Reworking a nanobody against an Oceanospirillaceae acetyltransferase

The starting design was a 115-residue nanobody that sat against helices, strands and loops in the C-terminal half of its target, ribosomal protein S18-alanine N-acetyltransferase from Oceanospirillaceae. All structures and outcomes here were computed, with no experiment behind them.

Target: METSSSIKKRPIDCTVRFAQKSDLNDILRVEQTGYPFPWSQGVFQDCFKPNYYFLVLESSAIGLMGYSVVSNIVGEAHLLNICIDDKFREQGFGQYLLEQTIAHCISDACELMLLEVRVSNGSAIHLYQKLGFTELGIRKNYYPGEGGREDALVLQLPLIQTKIDERV

Starting nanobody, numbered sequentially rather than by an antibody scheme: QVQLQESGGGLVQPGGSLRLSCAASGSVSRINFEGWYRQPPGKQREWVATIFSSGTKVYADSVKGRFAISRDNAKNTVYLQMNDLKPEDTAVYYCNALQDDESSWGQGTQVTVSS

A model of the two together, with the target as the first chain:
Amino acid sequence: METSSSIKKRPIDCTVRFAQKSDLNDILRVEQTGYPFPWSQGVFQDCFKPNYYFLVLESSAIGLMGYSVVSNIVGEAHLLNICIDDKFREQGFGQYLLEQTIAHCISDACELMLLEVRVSNGSAIHLYQKLGFTELGIRKNYYPGEGGREDALVLQLPLIQTKIDERV
Amino acid sequence: QVQLQESGGGLVQPGGSLRLSCAASGSVSRINFEGWYRQPPGKQREWVATIFSSGTKVYADSVKGRFAISRDNAKNTVYLQMNDLKPEDTAVYYCNALQDDESSWGQGTQVTVSS
């Protein structure tokens, strides 16, 4: 059965909040649907430290649908992981979660977001570019893969300049 | 390269309302998101609200429920409706757009809330 390929602009019934440790089992389940080499429970547990933005996308009717993890190092925000449960992909939820994640970085005065993405992941690259990410470079053989390692595309998103001076 | 021009600022009493406009001209294609920032007297510029190309809107906690951001794509104009204004909302308000990987800023419009 074919699935809808359209992306909706307004995810209804969904909210984004900070993850809690009680979410871990659902987060691990969603992670397994998204990646051939999933993060371990221990890696996710480390993301409850203060320099992380660990967000979940949820619906009161459905439960946990996705999550994102950002590490903020002195205004440089690294999007380390973003995943939507495979049952809800291609419906605009990934874009909504990413927009909320960017907004948290903006509200905390981050100046730059960075990420790595598999060069073969065209749909993710398209989404990132739609939101203003641009190519910074390539990391050769960065990701494990089935037939050998795969390159990562490195993308950046400048966010804000919070200080006014004559250069603006 | 996009050019931004704010308007709609002025003097208003506490509890009053203003609507700011940010008109975009020039090369307006590929604007990824737009926002409002403000610089209170003697303080650093702070974020107020963002609207993404999808229509998703996000607000700073200090203005949630009082301010509303919107966009009219036919006019290439972003608005900030400011209700229930307080003296602490006094600031120069700037609009911003991210286009391609560069931020563009307007010149600013003064909002003064005093009795």
């Amino acid at each position: 059965m074919e699935t809808s390929s359209s992306i909706k602009k307004r995810p209804i019934d969904c909210t984004v909040r900070f993850a809690q440790k009680s979410d871990l089992n659902d987060i691990l389940r969603v992670e397994q649907t998204g990646y051939p080499f999933p993060w371990s429970q221990g890696v996710f547990q480390d993301c409850f430290k203060p320099n992380y933005y660990f967000l979940v996308l949820e619906s009161s009717a459905i439960g946990l649908m996705g999550y994102s993890v950002v590490s903020n190092i002195v205004g440089e925000a690294h999007l380390l992981n973003i995943c939507i449960d495979d049952k809800f992909r291609e419906q605009g939820f990934g874009q909504y979660l990413l927009e909320q994640t960017i907004a948290h970085c903006i509200s905390d005065a981050c100046e730059l977001m960075l990420l790595e993405v598999r060069v073969s992941n065209g749909s993710a690259i398209h989404l990132y570019q739609k939101l203003g990410f641009t190519e910074l470079g390539i990391r050769k053989n960065y990701y494990p893969g089935e037939g050998g390692r795969e390159d990562a595309l490195v993308l950046q998103l400048p966010l804000i300049q919070t200080k006014i001076d004559e250069r603006v | 390269q996009v050019q931004l021009q704010e308007s709609g600022g002025g003097l208003v009493q506490p509890g009053g309302s203003l609507r700011l406009s940010c008109a975009a001209s020039g090369s307006v294609s590929r604007i990824n998101f737009e926002g409002w920032y403000r610089q209170p007297p003697g303080k650093q510029r702070e974020w107020v609200a963002t609207i993404f190309s999808s229509g998703t809107k996000v607000y700073a906690d200090s203005v949630k429920g009082r301010f509303a951001i919107s966009r009219d794509n036919a006019k290439n104009t972003v608005y900030l409706q400011m209700n229930d204004l307080k003296p602490e909302d006094t600031a120069v308000y700037y609009c911003n757009a991210l286009q391609d990987d560069e931020s563009s800023w307007g010149q600013g419009t003064q909002v003064t809330v005093s009795s």

The binder's CDR2 lay along a target helix, with Ser54 and Thr56 hydrogen-bonded to the target's Glu99, Phe52 against its Glu99 and Ile102, and Val58 over its Ala103. CDR1 reached target Ile106, Gly132 and Leu157, while CDR3 met target Thr134 and Pro158. From the framework, Trp47 covered target Ile106 and Ser107, and Tyr37, Gln39 and Trp105 lined the target's tail. Each variant was built on the best design so far, the incumbent, and judged against it.

The first variant was L98I, at a CDR3 leucine that grazed target Leu157 and Pro158. The thing to know about L98I is that it left the predicted interaction about where it was. Isoleucine settled against Pro158 while binder Asp101 came off that proline, which may have made an even trade. The starting design remained the incumbent.

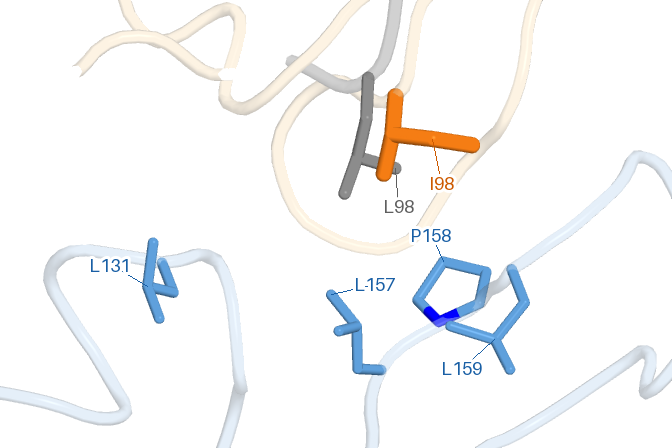
L98I, with the old side chain gray, the new one orange, and target Leu131, Leu157, Pro158 and Leu159 blue. In every panel, a dashed line is a polar contact in that particular model; some don't hold up in repeat predictions, and the text doesn't count them.

D100P replaced a CDR3 aspartate that had no lasting contact with the target. The computed verdict was roughly neutral for binding, so it was not kept. Proline skimmed target Gly132, Thr134 and Pro158, but binder Asp101 again lost Pro158, perhaps cancelling any benefit.

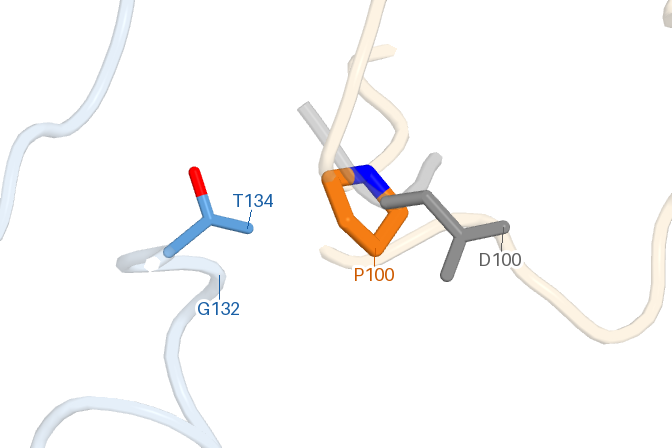
D100P beside target Gly132 and Thr134.

T50K and D101S came together. Binder Thr50 had brushed target Ile106, and binder Asp101 had rested on target Thr134 and Pro158. With this pair, binding dropped, per the model. The nanobody shifted, its Lys50 meeting Ile106 and its Ser101 hydrogen-bonding to the target's Gly132 backbone. Hydrogen bonds also formed to target Gln161, but binder Phe33 lost target Leu157. A charge beside hydrophobic Ile106 was a plausible cost, though neither replacement was tested alone.

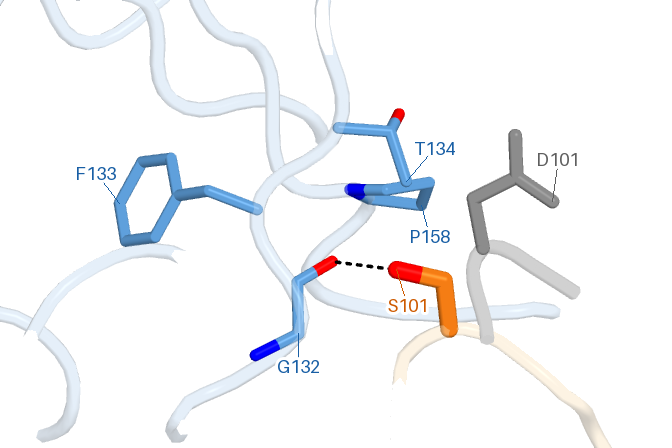
D101S with target Gly132, Phe133, Thr134 and Pro158.

D101N changed only that aspartate over target Thr134 and Pro158. It was flagged for a possible gain in predicted affinity and became the incumbent. Asparagine kept both contacts and added a hydrogen bond to Thr134. An amide is about the size of a carboxylate but is neutral and can donate hydrogen bonds, which probably suited this uncharged patch.

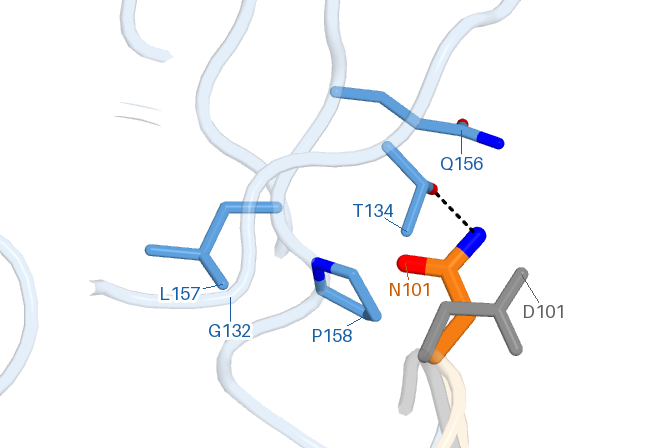
D101N among target Gly132, Thr134, Gln156, Leu157 and Pro158.

N32W and T50R replaced a CDR1 asparagine lying against target Leu131 and Gly132 and the threonine near target Ile106. What mattered about this pair was that it greatly weakened the predicted interaction. The variant could not be placed reliably, so there were no new contacts to interpret. Tryptophan may have been too bulky, or arginine unwelcome beside Ile106.

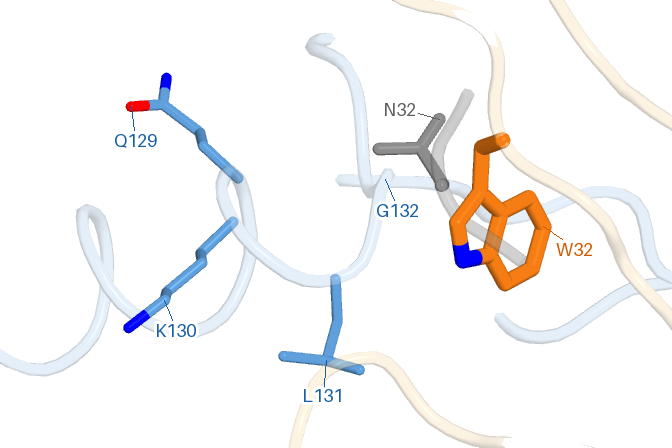
N32W laid onto the earlier design's pose, beside target Gln129, Lys130, Leu131 and Gly132.

V58I and L98F enlarged the valine on target Ala103 and the leucine at the edge of target Leu157 and Pro158. The verdict was strongly destabilizing for modelled binding. In a shifted pose, binder Ile58 still met Ala103, Phe98 reached target Gly132, and binder Arg45 found target Lys163. Either larger side chain could have pushed the nanobody out of its seat.

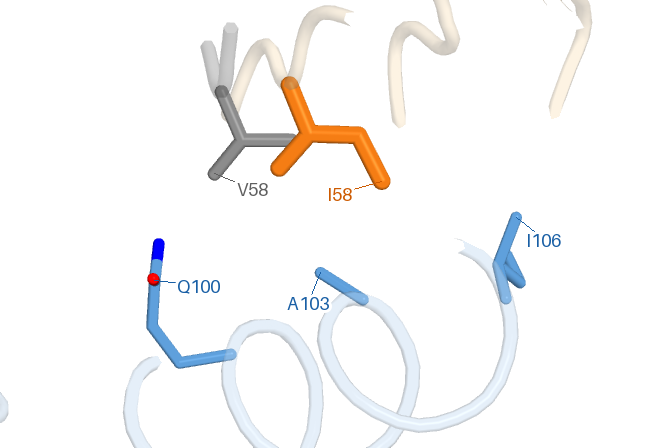
V58I with target Gln100, Ala103 and Ile106.

N32S and F33L shortened neighbours in CDR1, where the asparagine had contacted target Leu131 and Gly132 and the phenylalanine target Leu157. When they were tried, predicted binding fell. Serine only just reached its old partners, and leucine made no persistent contact. The shorter side chains seemed unable to span the gap.

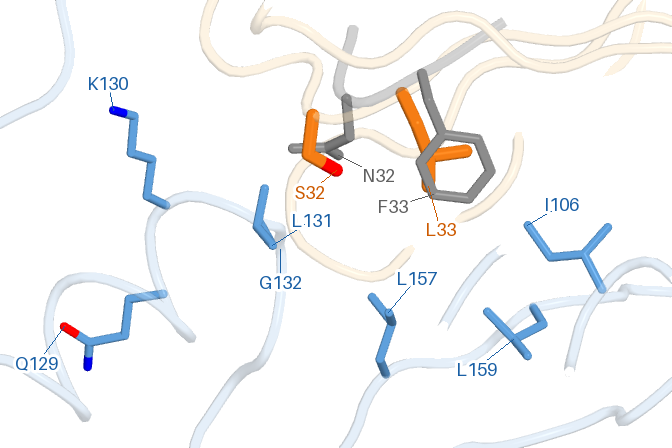
N32S and F33L facing target Ile106, Leu131, Gly132 and Leu157.

N32F and S103Q changed the same asparagine on target Leu131 and Gly132, plus a CDR3 serine against target Gln161. The model flagged a possible affinity gain, and both joined D101N in the incumbent. Phenylalanine spread across target Lys130, Leu131 and Gly132, while glutamine hydrogen-bonded to the target's Leu159 backbone. A flat ring can lie close over glycine, and glutamine reaches farther than serine, so either or both may have helped.

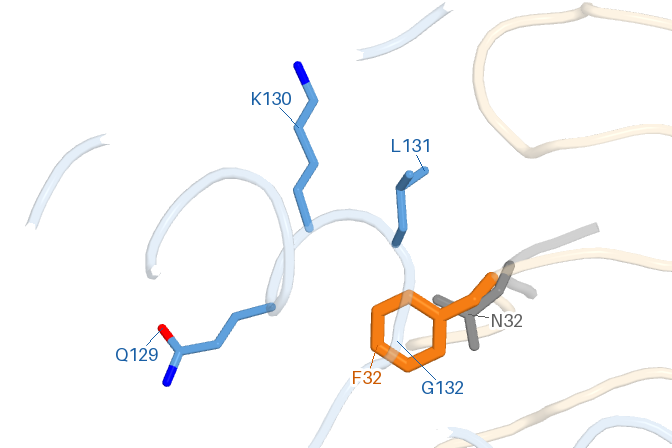
N32F against target Gln129, Lys130, Leu131 and Gly132.

F32L, D100P and E102D altered the ring covering target Lys130 through Gly132, the unengaged CDR3 aspartate, and a glutamate just within reach of target Pro158. The upshot was a weaker predicted interaction. Leucine retained only Gly132, proline brushed target Thr134, and the new aspartate fell out of contact. Binder Phe33 also lost target Leu157, and binder Leu98 and Asn101 lost Pro158. Both reduced coverage and a stiffened CDR3 were plausible causes.

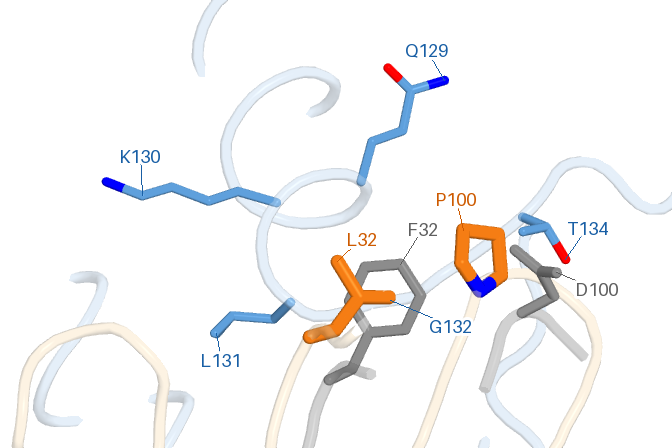
F32L and D100P near target Lys130, Leu131, Gly132 and Thr134.

F33W and T50I replaced the phenylalanine on target Leu157 and the threonine bordering target Ile106. The computed verdict was destabilizing for binding. Tryptophan contacted target Ile102, Ile106, Leu157 and Leu159, and isoleucine grazed target Ala103 and Ile106, but binder Leu98 came away from target Pro158. The bigger ring may have gained its contacts by propping the neighbouring interface open.

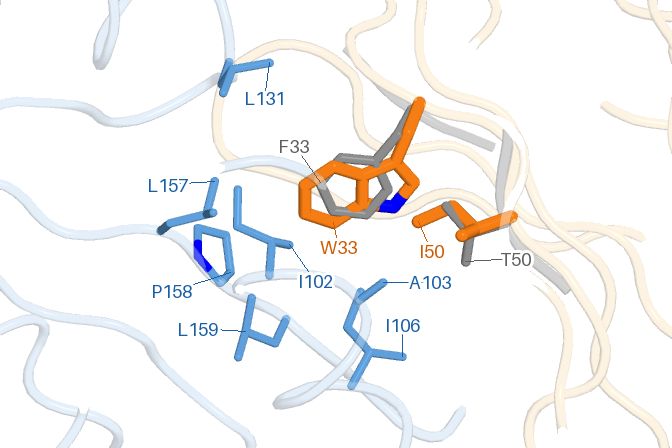
F33W and T50I with target Ile102, Ala103, Ile106, Leu157 and Leu159.

F52I, S54N and L98T changed the ring on target Glu99 and Ile102, the serine hydrogen-bonded to Glu99, and the leucine then resting on target Pro158. With these in place, binding dropped sharply, per the model, and no trustworthy arrangement emerged. Disturbing both packing and hydrogen bonding around Glu99 was a likely cause, although the CDR3 replacement could have contributed.

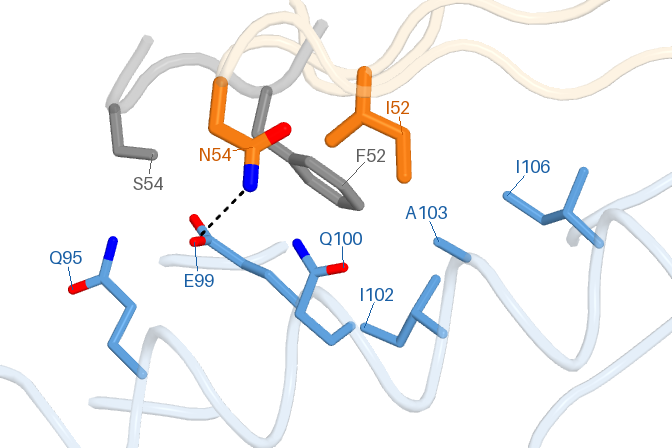
F52I and S54N beside target Gln95, Glu99, Ile102 and Ala103.

I31L, F32D and Q103D replaced an isoleucine with no regular partner, the ring over target Lys130 through Gly132, and the glutamine bonded to the target's Leu159 backbone. The flag here was for a possible large loss of predicted affinity. The model could not settle on a placement. Aspartate can neither cover a surface like a ring nor donate a side-chain hydrogen bond, and its charge is costly to bury, which may explain the result.

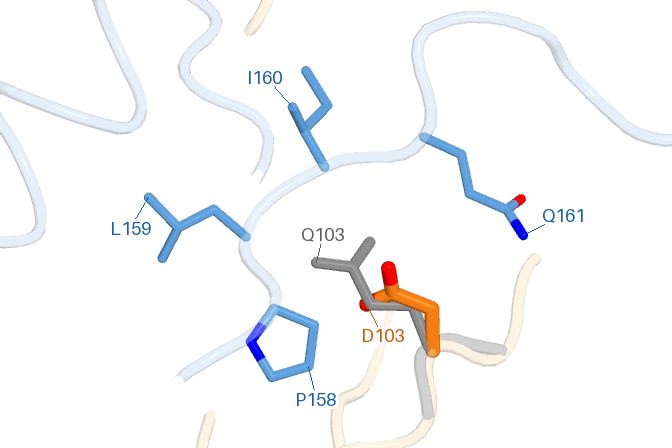
Q103D laid onto the earlier design's pose, beside target Pro158, Leu159, Ile160 and Gln161.

F33M, V58H and Q103T changed the residues meeting target Leu157, Ala103 and the Leu159 backbone, respectively. The point to take from this set is that it weakened the modelled interaction severely. Methionine contacted target Ile106 instead, and histidine stayed over Ala103 and hydrogen-bonded to target Gln100. Threonine lost touch with the target, and binder Leu98 lost target Pro158. Crowding at the helix and a looser hold around Leu159 may both have counted.

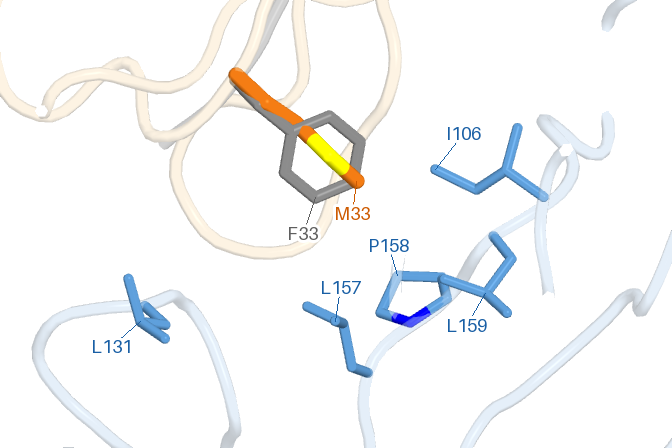
F33M with target Ile106, Leu131, Leu157, Pro158 and Leu159.

F32G and Q103S removed the ring on target Lys130 through Gly132 and returned the glutamine at target Leu159 to serine. The prediction came back as destabilizing for binding. Glycine only skimmed Lys130 and Leu131, and serine traded the backbone hydrogen bond for a faint contact with target Gln161. Binder Leu98 gained target Leu157, apparently too little to compensate. This supported the earlier pair without separating their contributions.

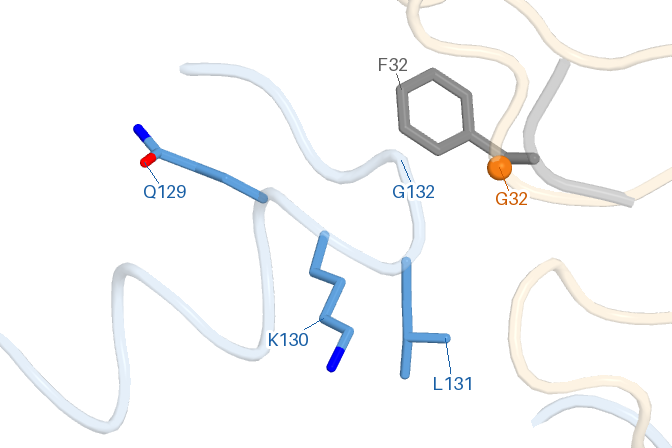
F32G beside target Gln129, Lys130, Leu131 and Gly132.

V58Y was a lone replacement of the valine over target Ala103. On trying it, computed binding fell steeply. Tyrosine contacted target Glu99, Gln100 and Ala103 and hydrogen-bonded to the Gln100 backbone, so the contacts did not explain the loss. Since the isoleucine and histidine variants also fared badly, limited room at binder position 58 was a reasonable inference.

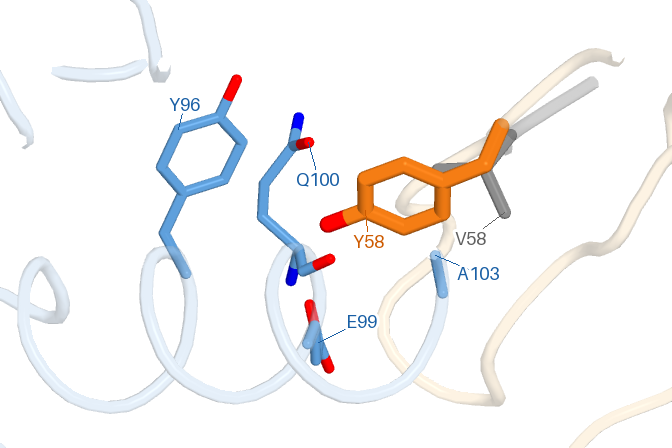
V58Y with target Tyr96, Glu99, Gln100 and Ala103.

T56S, K57T and V58A trimmed a stretch of CDR2. The threonine had leaned on target Tyr96 and hydrogen-bonded to target Glu99, the lysine had no consistent partner, and the valine sat on target Ala103. The set drew a flag for a possible gain in predicted affinity, and all three entered the incumbent. Binder Ser56 kept the Glu99 bond, the binder's Thr57 backbone hydrogen-bonded to target Gln100, and the new alanine lightly met Gln100 and Ala103. Smaller side chains probably let the backbone approach the helix, though no single replacement could be credited.

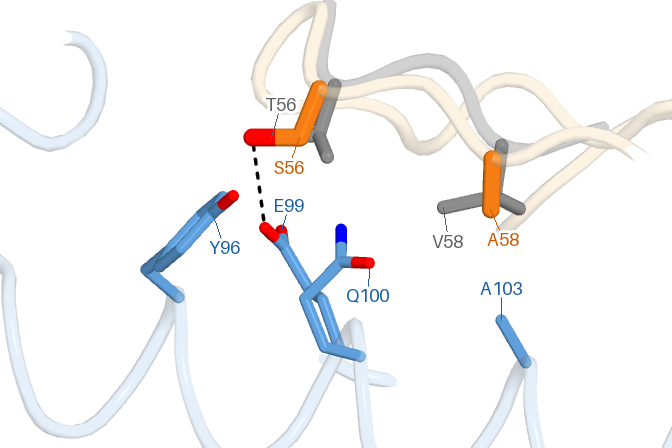
T56S and V58A along target Tyr96, Glu99, Gln100 and Ala103.

F33S replaced the ring that now bridged target Ile106 and Leu157. The thing to note about F33S is that it weakened the predicted interaction. Serine held neither partner, binder Tyr37 and Trp105 lost target Ile160, and binder Leu98 lost target Pro158. The phenylalanine therefore seemed to support packing well beyond its own patch.

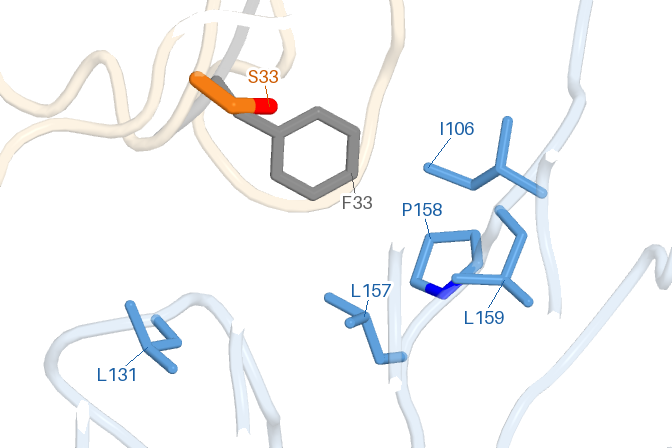
F33S facing target Ile106, Leu131, Leu157, Pro158 and Leu159.

R30G and D100P changed a CDR1 arginine and a CDR3 aspartate, neither in sustained contact with the target. The verdict was destabilizing for predicted binding. The new residues did not engage it either, yet binder Leu98 and Asn101 both lost target Pro158. Glycine loosens a backbone and proline restricts it, so an indirect effect on loop shape was plausible. D100P alone had been about neutral in the starting design, so it could not simply take the blame.

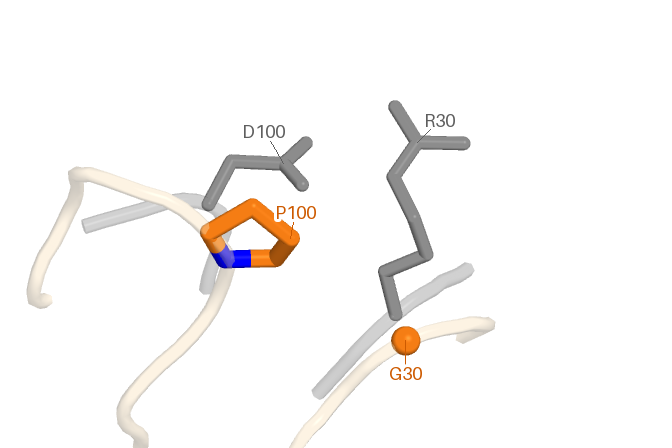
R30G and D100P, with no target residue close enough to be drawn.

The best design overall carried N32F, T56S, K57T, V58A, D101N and S103Q. Its predicted binding was far better than that of the start, and its interface was modelled with confidence.

Final nanobody: QVQLQESGGGLVQPGGSLRLSCAASGSVSRIFFEGWYRQPPGKQREWVATIFSSGSTAYADSVKGRFAISRDNAKNTVYLQMNDLKPEDTAVYYCNALQDNEQSWGQGTQVTVSS

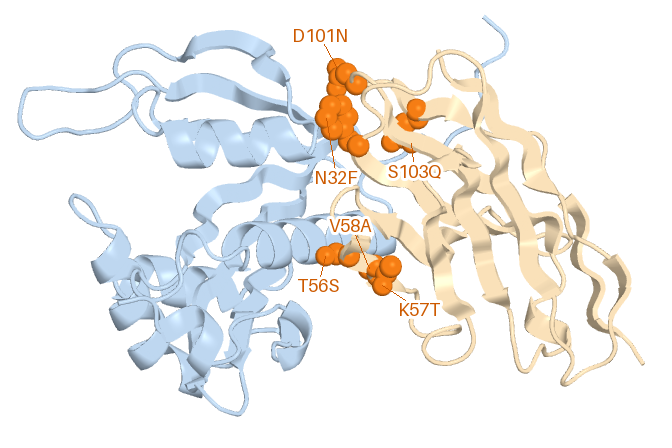
The whole final complex, with the target pale blue, the binder pale orange, and side chains that differ from the start as orange spheres.

For this target, the predictions favored phenylalanine at binder positions 32 and 33, one covering target Lys130 through Gly132 and the other bridging target Ile106 and Leu157. Along the helix, they favored a compact CDR2, with Phe52 for packing, serines at 54 and 56 bonding to target Glu99, the backbone at 57 reaching target Gln100, and a small residue at 58. In CDR3 they favored an aliphatic residue at 98 and asparagine at 101 against target Pro158, although the asparagine's hydrogen bond to target Thr134 did not persist in the final model, and glutamine at 103 to reach the target's Leu159 backbone. The framework aromatics were never varied but stayed in the interface, Trp47 on target Ile106 and Ser107, and Tyr37 and Trp105 on target Ile160.

The predictions argued against shrinking either CDR1 ring or adding bulk at binder position 58. On evidence from combined replacements only, they also disfavored tryptophan at 32 or 33, positive charge at 50, aspartate at 32 or 103, and disturbing the residues around target Glu99. Side chains that fitted while preserving the neighbouring packing generally did better than those that simply touched more of the target.